# Side-chain replacements in a nanobody designed against a nicotinate dehydrogenase subunit

The target was the small iron–sulfur subunit of bacterial nicotinate dehydrogenase, or possibly one domain of it. The site comprised helices, short stretches of strand and loops, including the C-terminal tail.

Target sequence: MGQVVRLAVNGEYHELSVLCDETLLETLRDRLGLTSVRETCGIGICGACTVLVDGRPVSSCLLLTSLADDAQVTTLEGLVGPNGALHPVQEAFLAQQAFQCSYCTPGMILSVVALLTENPTPTPEEAAAYLAGNLCRCGSYLRILAAVEDAARRLQQTGKPSR

Starting nanobody (VHH): QVQLQQSGGGLVQAGGSLRLSCAASGRTDYIHGMGWFRQAPGKEREFVGGINFNNGRTTYADSVRGRFTISRDDAKATVYLQMNSLKPEDTAVYYCATTYIPVPLTREREASIWGQGTQVTVSS

Predicted complex (target, then binder):
Amino acid sequence: MGQVVRLAVNGEYHELSVLCDETLLETLRDRLGLTSVRETCGIGICGACTVLVDGRPVSSCLLLTSLADDAQVTTLEGLVGPNGALHPVQEAFLAQQAFQCSYCTPGMILSVVALLTENPTPTPEEAAAYLAGNLCRCGSYLRILAAVEDAARRLQQTGKPSR
Amino acid sequence: QVQLQQSGGGLVQAGGSLRLSCAASGRTDYIHGMGWFRQAPGKEREFVGGINFNNGRTTYADSVRGRFTISRDDAKATVYLQMNSLKPEDTAVYYCATTYIPVPLTREREASIWGQGTQVTVSS
């Protein structure tokens, strides 16, 4: 027996009937075909399944889809601009060669997007702490931190007007 | 690096019209939409309306539906807010905002790039 939920995934609304034990990872990969979302550990320690839920990094393997009603979900596929333009964080990862294999990279990119939204000019220590939940087995962390710095320069965000 | 430049506000009598502009510059090829927010004196900032660049869909707050219209000039990375039948309650500083992730931009926290703000004053 399914429960009906509504999700905004990558800016598009979906209404889905999901089983009570269906994880967000399963919904995104198996129902919506968003294969950038990866499963490695299944227990939330590696970060390969990281997606953005309402702008925050979330382990999609640990969140039941039935508990994500009305959520706004972003996966790597959704970062590409309307005309195929790469997101500045994706560009920074390419420029710094911050990937050796493709497995950890999608979750890492999304975590960096969230980091730079909250902290536009993080120190290397702040970035490392924020990204601690995203394990990189290929050993690219130094390049990832360089990509964070590069991405911060590319974004040059203006601050939210004060209250 | 996207920057938003606003123009078009001012003083108008109730029932009148104004058009606000929000011109994006820099890396505009990666933004997915534009939202308009407003903040009246002493009040929280609130959503006014937004446009999705991928499908052209517009969304409006209930308080402005039918009176305000959002349009986009594709050739000039510029979004307009046409405000008709203005009321004194519409008096506020109006902000355009965008983000580099594909969200509806109906919530203030979803925006990471903000314009400088434009005062709109509607007199009785």
């Amino acid at each position: 027996m399914g429960q009906v939920v509504r999700l905004a995934v990558n800016g598009e609304y979906h209404e889905l009937s999901v089983l009570c034990d269906e994880t967000l990872l399963e919904t995104l990969r198996d129902r919506l075909g968003l294969t950038s979302v990866r499963e490695t550990c299944g227990i939330g320690i590696c970060g390969a399944c990281t997606v953005l839920v309402d702008g925050r990094p979330v382990s999609s393997c640990l969140l039941l889809t039935s508990l994500a009603d009305d959520a706004q979900v972003t996966t790597l596929e959704g970062l590409v601009g309307p005309n195929g333009a790469l997101h500045p964080v994706q560009e920074a990862f390419l420029a710094q060669q911050a990937f050796q294999c493709s497995y950890c990279t999608p979750g890492m990119i999304l975590s960096v997007v969230a980091l730079l939204t909250e902290n536009p000019t993080p120190t290397p220590e702040e970035a490392a702490a924020y990204l601690a939940g995203n394990l990189c087995r290929c050993g690219s962390y130094l390049r990832i931190l360089a990509a964070v710095e590069d991405a911060a320069r590319r974004l040059q965000q203006t601050g939210k007007p004060s209250r | 690096q996207v920057q938003l430049q606003q123009s078009g506000g001012g003083l108008v009598q109730a029932g009148g019209s104004l058009r606000l502009s929000c011109a994006a510059s820099g890396r505009t090829d990666y933004i997915h939409g534009m939202g308009w927010f407003r903040q009246a004196p002493g009040k929280e900032r609130e959503f006014v309306g937004g446009i999705n660049f991928n499908n052209g869909r517009t969304t409006y707050a209930d308080s402005v539906r039918g009176r305000f219209t959002i349009s986009r000039d594709d050739a000039k990375a510029t979004v307009y807010l046409q405000m008709n039948s203005l009321k004194p309650e519409d008096t506020a500083v109006y902000y355009c905002a965008t983000t580099y992730i594909p969200v509806p931009l109906t919530r203030e926290r979803e925006a990471s790039i903000w314009g400088q703000g434009t005062q709109v004053t509607v007199s009785s």

Each chain was numbered sequentially, without an antibody numbering scheme. All structures and binding effects were computed rather than measured. Each mutant was compared with its parent sequence, the best design up to that point.

## Mutant 1

Binder aspartate 29 was changed to serine in CDR1. The starting design had no reliable pose from which to read contacts. In simulations, the mutant was predicted to bind less favorably than the parent sequence and was discarded. It also lacked a reliable pose, leaving the decline unexplained.

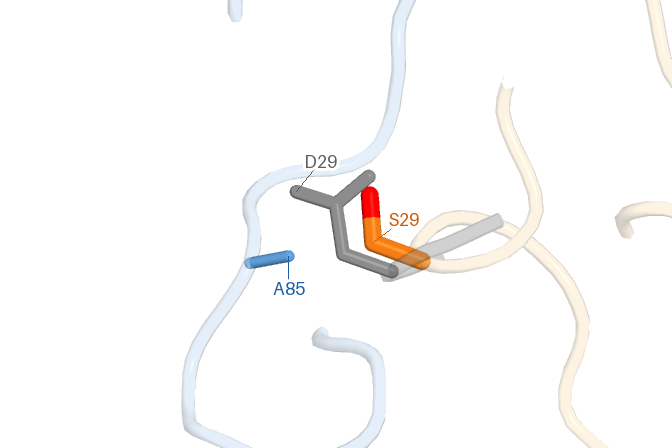
Aspartate 29 to serine near target Ala85, with the old side chain gray, the new one orange and target residues blue. The close-ups each come from a single predicted structure, whose polar contacts are dashed; the description keeps to bonds found in a majority of the models.

## Mutant 2

Isoleucine 113 was changed to threonine in CDR3 of the still unplaced binder. The replacement produced a far better predicted binder, which became the parent sequence. The complex now had a defined pose, with Thr113 grazing target Gln157 and Thr158. A small, neutral, polar side chain may have suited these polar neighbors, although such light contact hardly explained the gain.

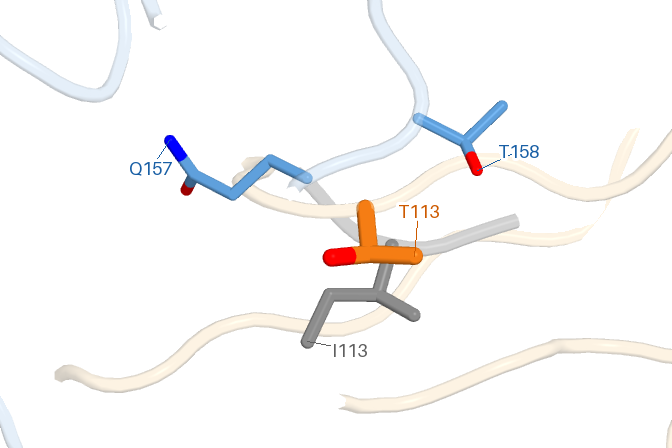
Isoleucine 113 to threonine, with target Gln157 and Thr158.

## Mutant 3

Serine 112, in CDR3 and in faint contact with target Thr117, Gln157 and Thr158, was changed to glutamine. Predicted affinity held steady, and the parent sequence was kept. Gln112 packed against and hydrogen-bonded to target Thr117. This gain was perhaps offset by lost packing of binder Tyr30 on target Leu155 and binder Val103 on target Gln72.

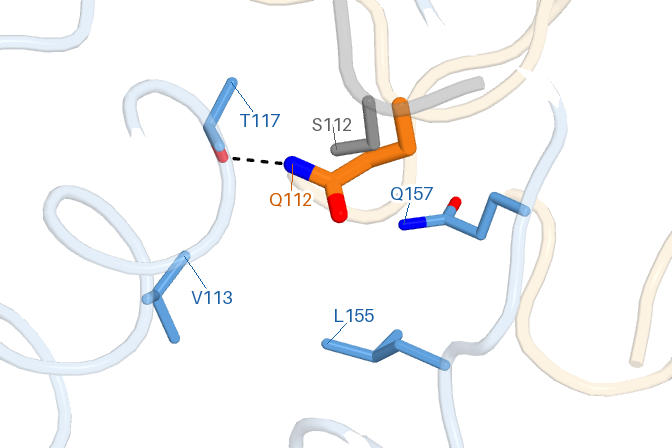
Serine 112 to glutamine, with target Val113, Thr117, Leu155 and Gln157.

## Mutant 4

Histidine 32 to tyrosine (CDR1) was combined with asparagine 54 to glycine (CDR2). His32 had hydrogen-bonded to the target's Leu79 backbone and rested against its Gly81, while Asn54 had brushed its Pro82. Much weaker binding was expected, and the mutant was dropped. No dependable pose remained. Tyrosine may have been too long for the backbone bond, or glycine may have loosened CDR2.

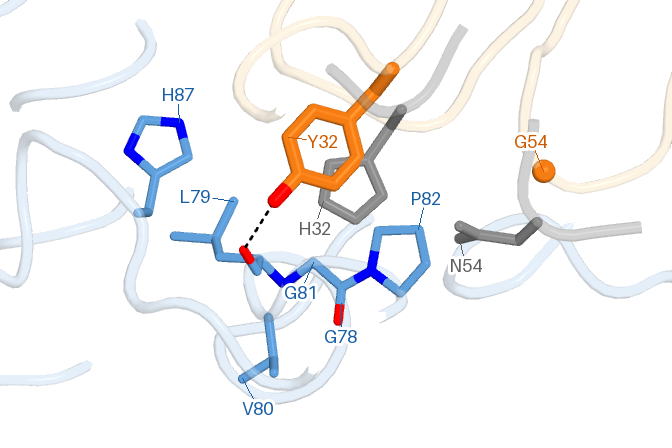
Histidine 32 to tyrosine and asparagine 54 to glycine, with target Leu79, Gly81 and Pro82.

## Mutant 5

Arginine 27 to asparagine (CDR1) was paired with threonine 113 to glutamate. Arg27 had formed a salt bridge with target Glu91, and Thr113 had grazed target Gln157 and Thr158. The mutant was computed to bind far less favorably and was rejected. Its placement was uncertain. Neutral asparagine could not form the salt bridge, but the added charge at 113 might equally have been responsible.

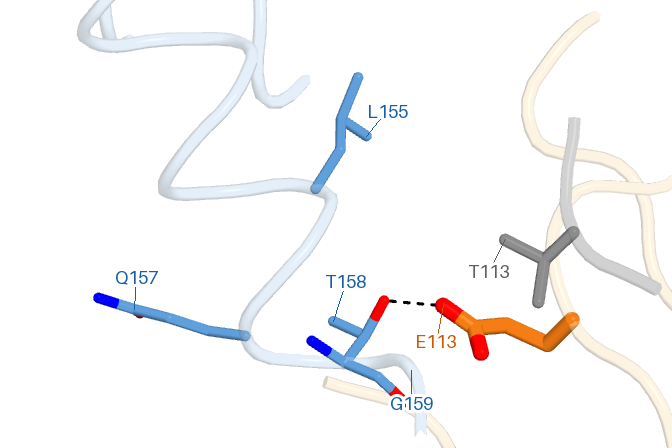
Threonine 113 to glutamate, with target Leu155, Gln157, Thr158 and Gly159.

## Mutant 6

Glutamate 108 to tryptophan (CDR3) accompanied threonine 113 to leucine. Glu108 had packed and formed a salt bridge with target Lys160, while Thr113 lay beside target Gln157 and Thr158. The replacements gave a much poorer predicted binder, which was set aside. No pose could be trusted. Either losing the charge pair or returning a larger hydrophobic residue to 113 could have contributed.

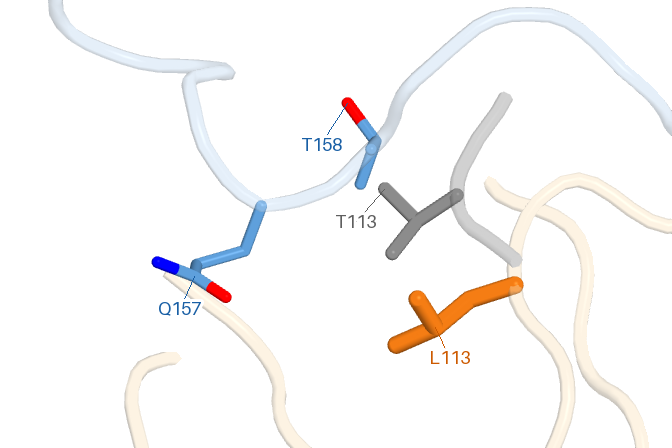
Threonine 113 to leucine, with target Gln157 and Thr158.

## Mutant 7

Valine 103, a CDR3 residue lying against target Gln72, was changed to isoleucine. Predicted affinity fell, so the parent sequence stood. Ile103 still packed against Gln72, and the contacts offered no explanation.

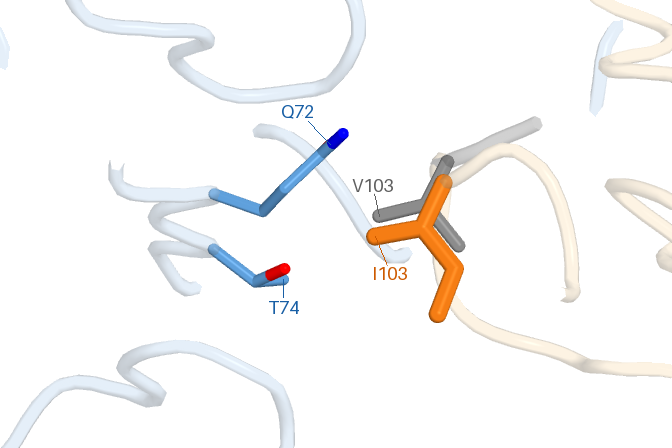
Valine 103 to isoleucine, with target Gln72 and Thr74.

## Mutant 8

Tyrosine 100 to threonine and glutamate 110 to glutamine were introduced in CDR3. Tyr100 had packed against target His87 and Leu155, and Glu110 had sat near the similarly charged target Asp54. The mutant was expected to bind more strongly and became the parent sequence. Thr100 packed against and hydrogen-bonded to His87, Gln110 hydrogen-bonded to target Gln72, and binder Arg27 gained a bond to the target's Leu86 backbone. Relieved repulsion and new polar contacts probably helped, though neither replacement was tested alone.

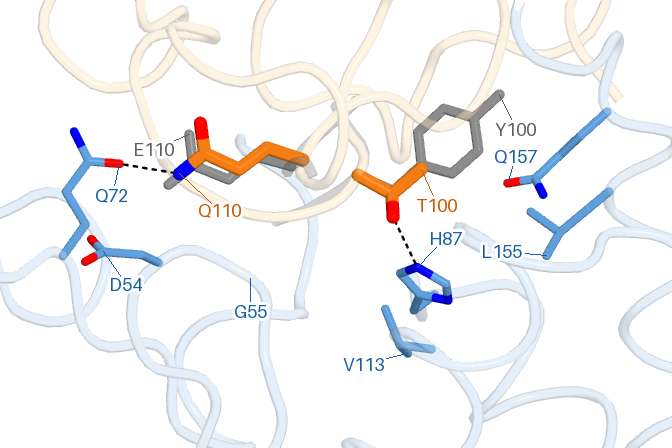
Tyrosine 100 to threonine and glutamate 110 to glutamine, with target Asp54, Gln72, His87 and Leu155.

## Mutant 9

Glutamate 108, the salt-bridge partner of target Lys160, was changed to aspartate. In simulations, the mutant was predicted to bind about as favorably as the parent sequence, which was retained. The shorter Asp108 kept the packing but lost the bridge, and binder Arg45 stopped packing against target Pro161. The bridge itself therefore appeared dispensable.

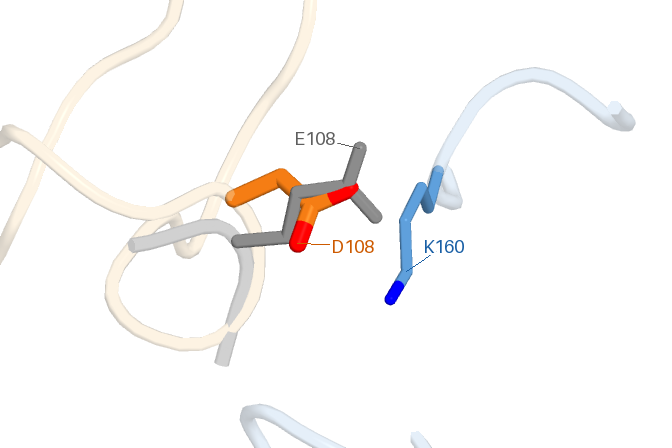
Glutamate 108 to aspartate, with target Lys160.

## Mutant 10

Valine 103 to isoleucine was combined with alanine 111 to valine in CDR3. Val103 had packed against target Gln72, and Ala111 had skimmed target Thr117. The result was a far poorer predicted binder and was discarded. Ile103 only brushed target Gln72 and Thr74, while Val111 still skimmed Thr117. Binder Ile101 shifted from target Thr74 to target Leu52, and binder Arg45 lost its packing on target Lys160 and its bond to the target's Pro161 backbone. The added bulk may have displaced CDR3 and the adjoining framework.

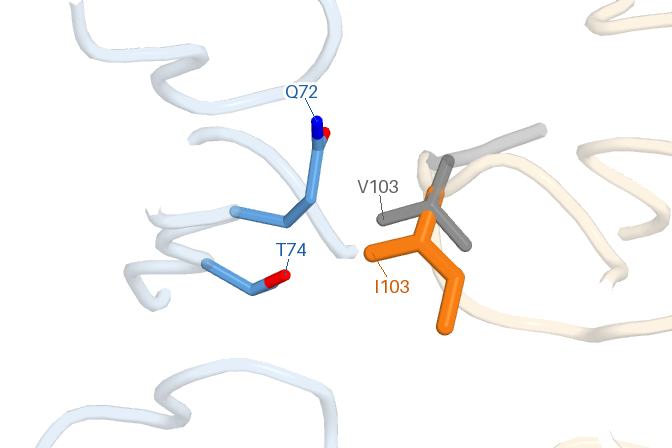
Valine 103 to isoleucine, with target Gln72 and Thr74.

## Mutant 11

Proline 104 to isoleucine and arginine 109 to tyrosine were introduced in CDR3. Pro104 had grazed target Gln72. Arg109 had hydrogen-bonded to the target's Asp54 backbone while pressing against its positively charged Arg56. Predicted affinity rose, and both replacements were carried forward.

Ile104 hydrogen-bonded to Gln72 through its backbone, which, unlike proline's, had an amide hydrogen. Tyr109 kept the Asp54 bond and packed against target Arg56 and Glu118 without charge repulsion. Either change could have supplied the gain. Binder Gln110 moved its bond from Gln72 to the Asp54 backbone, and binder Ile101 gained packing on target Leu52, while binder Arg107 lost its packing and salt bridge with Asp54.

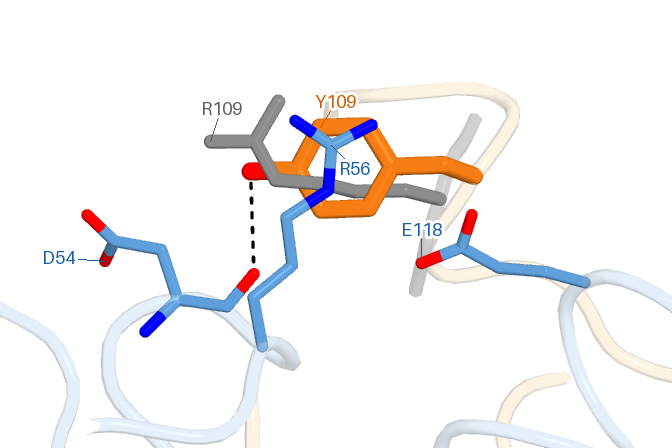
Arginine 109 to tyrosine, with target Asp54, Arg56 and Glu118.

## Mutant 12

Threonine 100 to leucine was paired with glutamine 110 to phenylalanine. The old residues had hydrogen-bonded to target His87 and the target's Asp54 backbone, respectively. Weaker binding was expected, and the parent sequence was kept. Leu100 packed against target Leu155 and bonded to His87 through its backbone, while Phe110 merely packed against Asp54. Binder Tyr109 lost its Asp54 bond, and binder Trp114 its contacts with target Thr158 and Gly159. New contacts around target Gly11, Tyr13 and Leu79 apparently did not compensate for the lost hydrogen bonds.

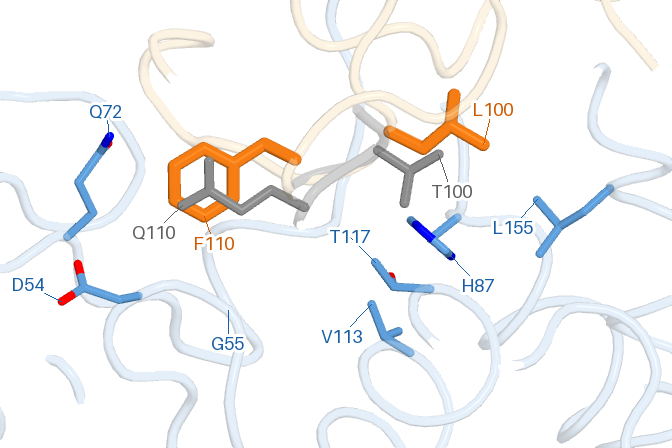
Threonine 100 to leucine and glutamine 110 to phenylalanine, with target Asp54, His87 and Leu155.

## Mutant 13

Isoleucine 31, a CDR1 residue just reaching target Pro82, was changed to threonine. The mutant was computed to bind far less favorably and was rejected. Thr31 made no persistent target contact, and binder Gln1 lost its hold on target Arg154 and Gln156. Ile31 may have supported the shape of CDR1 and thereby positioned the N-terminus.

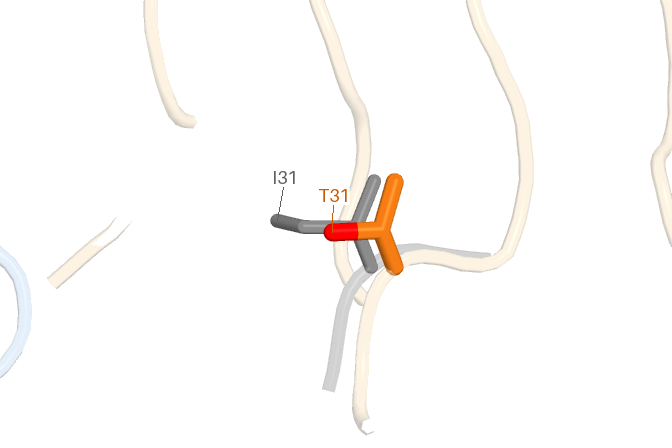
Isoleucine 31 to threonine, with no target residue close enough to be drawn.

## Mutant 14

Asparagine 52, in CDR2 and in marginal contact with target Gly11, was changed to leucine. This made a better predicted binder, which became the parent sequence. The new leucine packed against Gly11. Because glycine has no side chain, its exposed backbone probably offered a close fit for the nonpolar group.

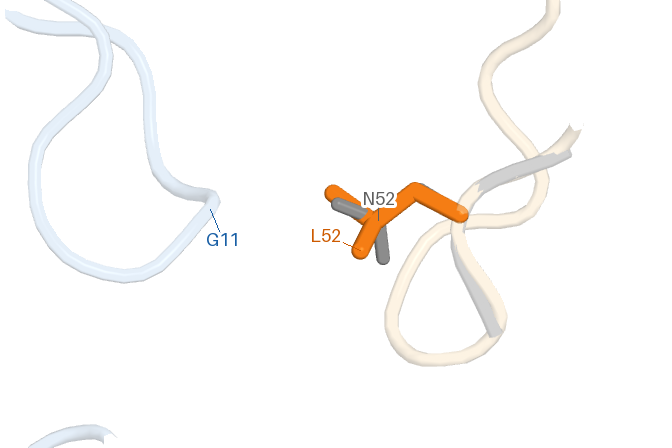
Asparagine 52 to leucine, with target Gly11.

## Mutant 15

Isoleucine 101, a CDR3 residue packed against target Leu52 and Thr74, was changed to leucine. Predicted affinity fell, and the replacement was not retained. Leu101 kept only the Leu52 packing, and binder Tyr109 lost its packing on target Glu118. As the two side chains are isomers, branching close to the backbone presumably mattered more than size.

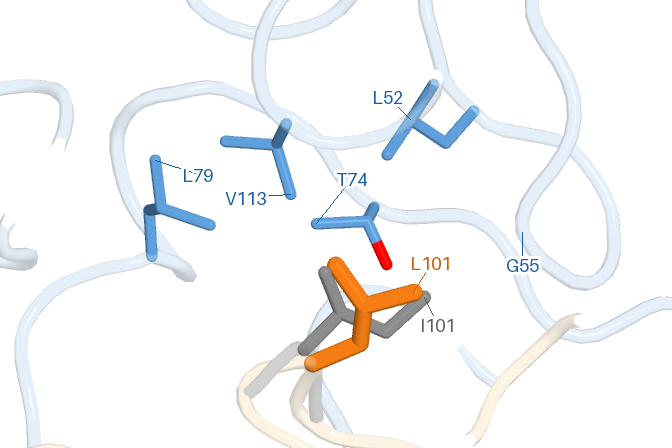
Isoleucine 101 to leucine, with target Leu52, Thr74 and Leu79.

## Mutant 16

Tyrosine 30 to alanine (CDR1) was combined with threonine 100 to proline. Tyr30 had rested on target Pro88 and Leu155, and Thr100 had packed against and hydrogen-bonded to target His87. Far weaker binding was expected, and the mutant was dropped. No credible pose emerged. Alanine removed the aromatic ring, while proline removed a hydroxyl and constrained the backbone, so either could have disrupted this patch.

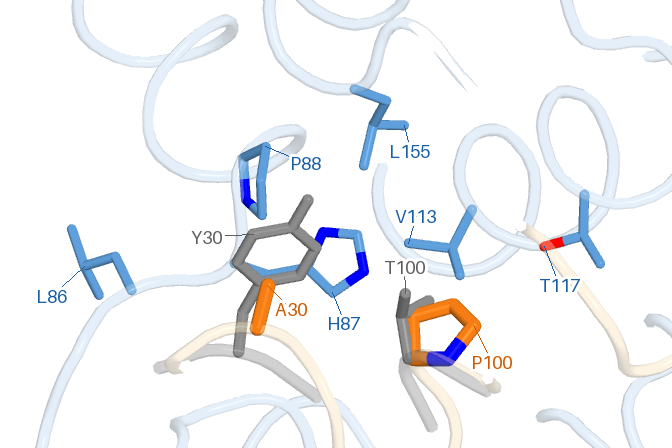
Tyrosine 30 to alanine and threonine 100 to proline, laid onto the parent's pose, with target His87, Pro88 and Leu155.

## Mutant 17

Valine 103 to histidine was paired with serine 112 to threonine. The old residues had packed against target Gln72 and Gln157, respectively. In simulations, the mutant was predicted to bind about as favorably as the parent sequence, which was kept. Both contacts persisted and Thr112 also reached target Thr117, but binder Tyr109 lost its packing on target Glu118. Tolerance of histidine suggested that position 103 was not limited by size alone.

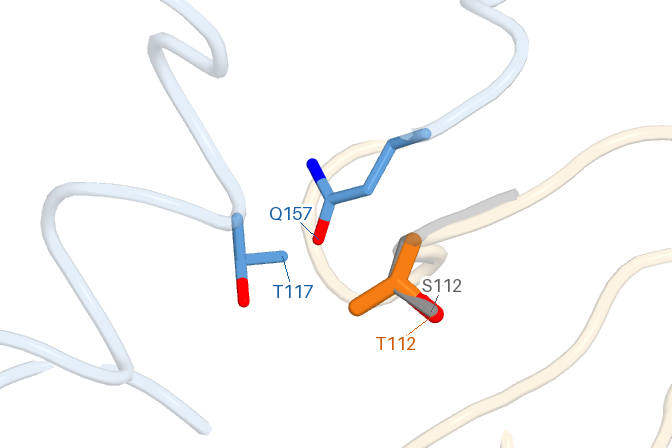
Serine 112 to threonine, with target Thr117 and Gln157.

## Final design and preferences of the target

Mutant 14 was the best design, with a confidently modelled interface and far better predicted binding than the start. It carried Leu52, Thr100, Ile104, Tyr109, Gln110 and Thr113.

Final sequence: QVQLQQSGGGLVQAGGSLRLSCAASGRTDYIHGMGWFRQAPGKEREFVGGILFNNGRTTYADSVRGRFTISRDDAKATVYLQMNSLKPEDTAVYYCATTTIPVILTREYQASTWGQGTQVTVSS

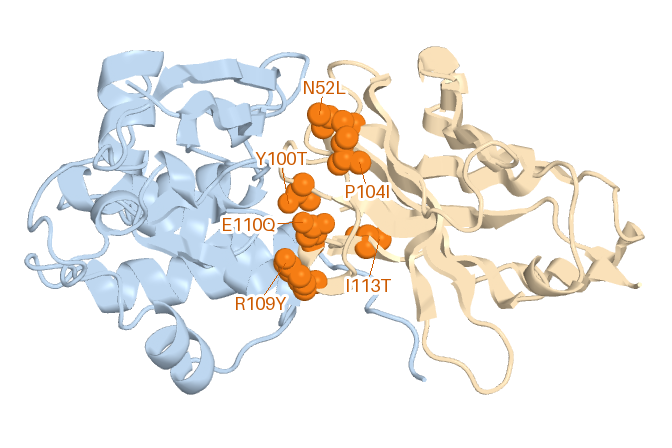
The final complex, with the target pale blue, the binder pale orange and side chains differing from the start as orange spheres.

In CDR3, the predictions favored a small hydrogen-bonding residue at 100 for target His87, isoleucine at 101 for target Leu52 and Thr74, and threonine at 113. They also favored a free backbone amide at 104 for target Gln72, and neutral hydrogen-bonding side chains at 109 and 110 near target Asp54 and Arg56. The preferences at 100, 104, 109 and 110 rested on paired replacements. Positions 108 and 112 tolerated modest polar changes.

Elsewhere, the predictions favored leucine at 52 against target Gly11 and retention of Ile31. The best model also used binder Arg27 against target Glu91, Tyr30 against target Pro88 and Leu155, and His32 against the target's Leu79 backbone. Framework residues Gln1, Arg45, Tyr95 and Trp114 held the target's C-terminal region.

The predictions argued against isoleucine at 103, leucine at 101, threonine at 31 and larger residues at 113. Less directly, they discouraged placing like charges beside target Asp54 and Arg56, or trading hydrogen bonds at 100 and 110 for hydrophobic bulk.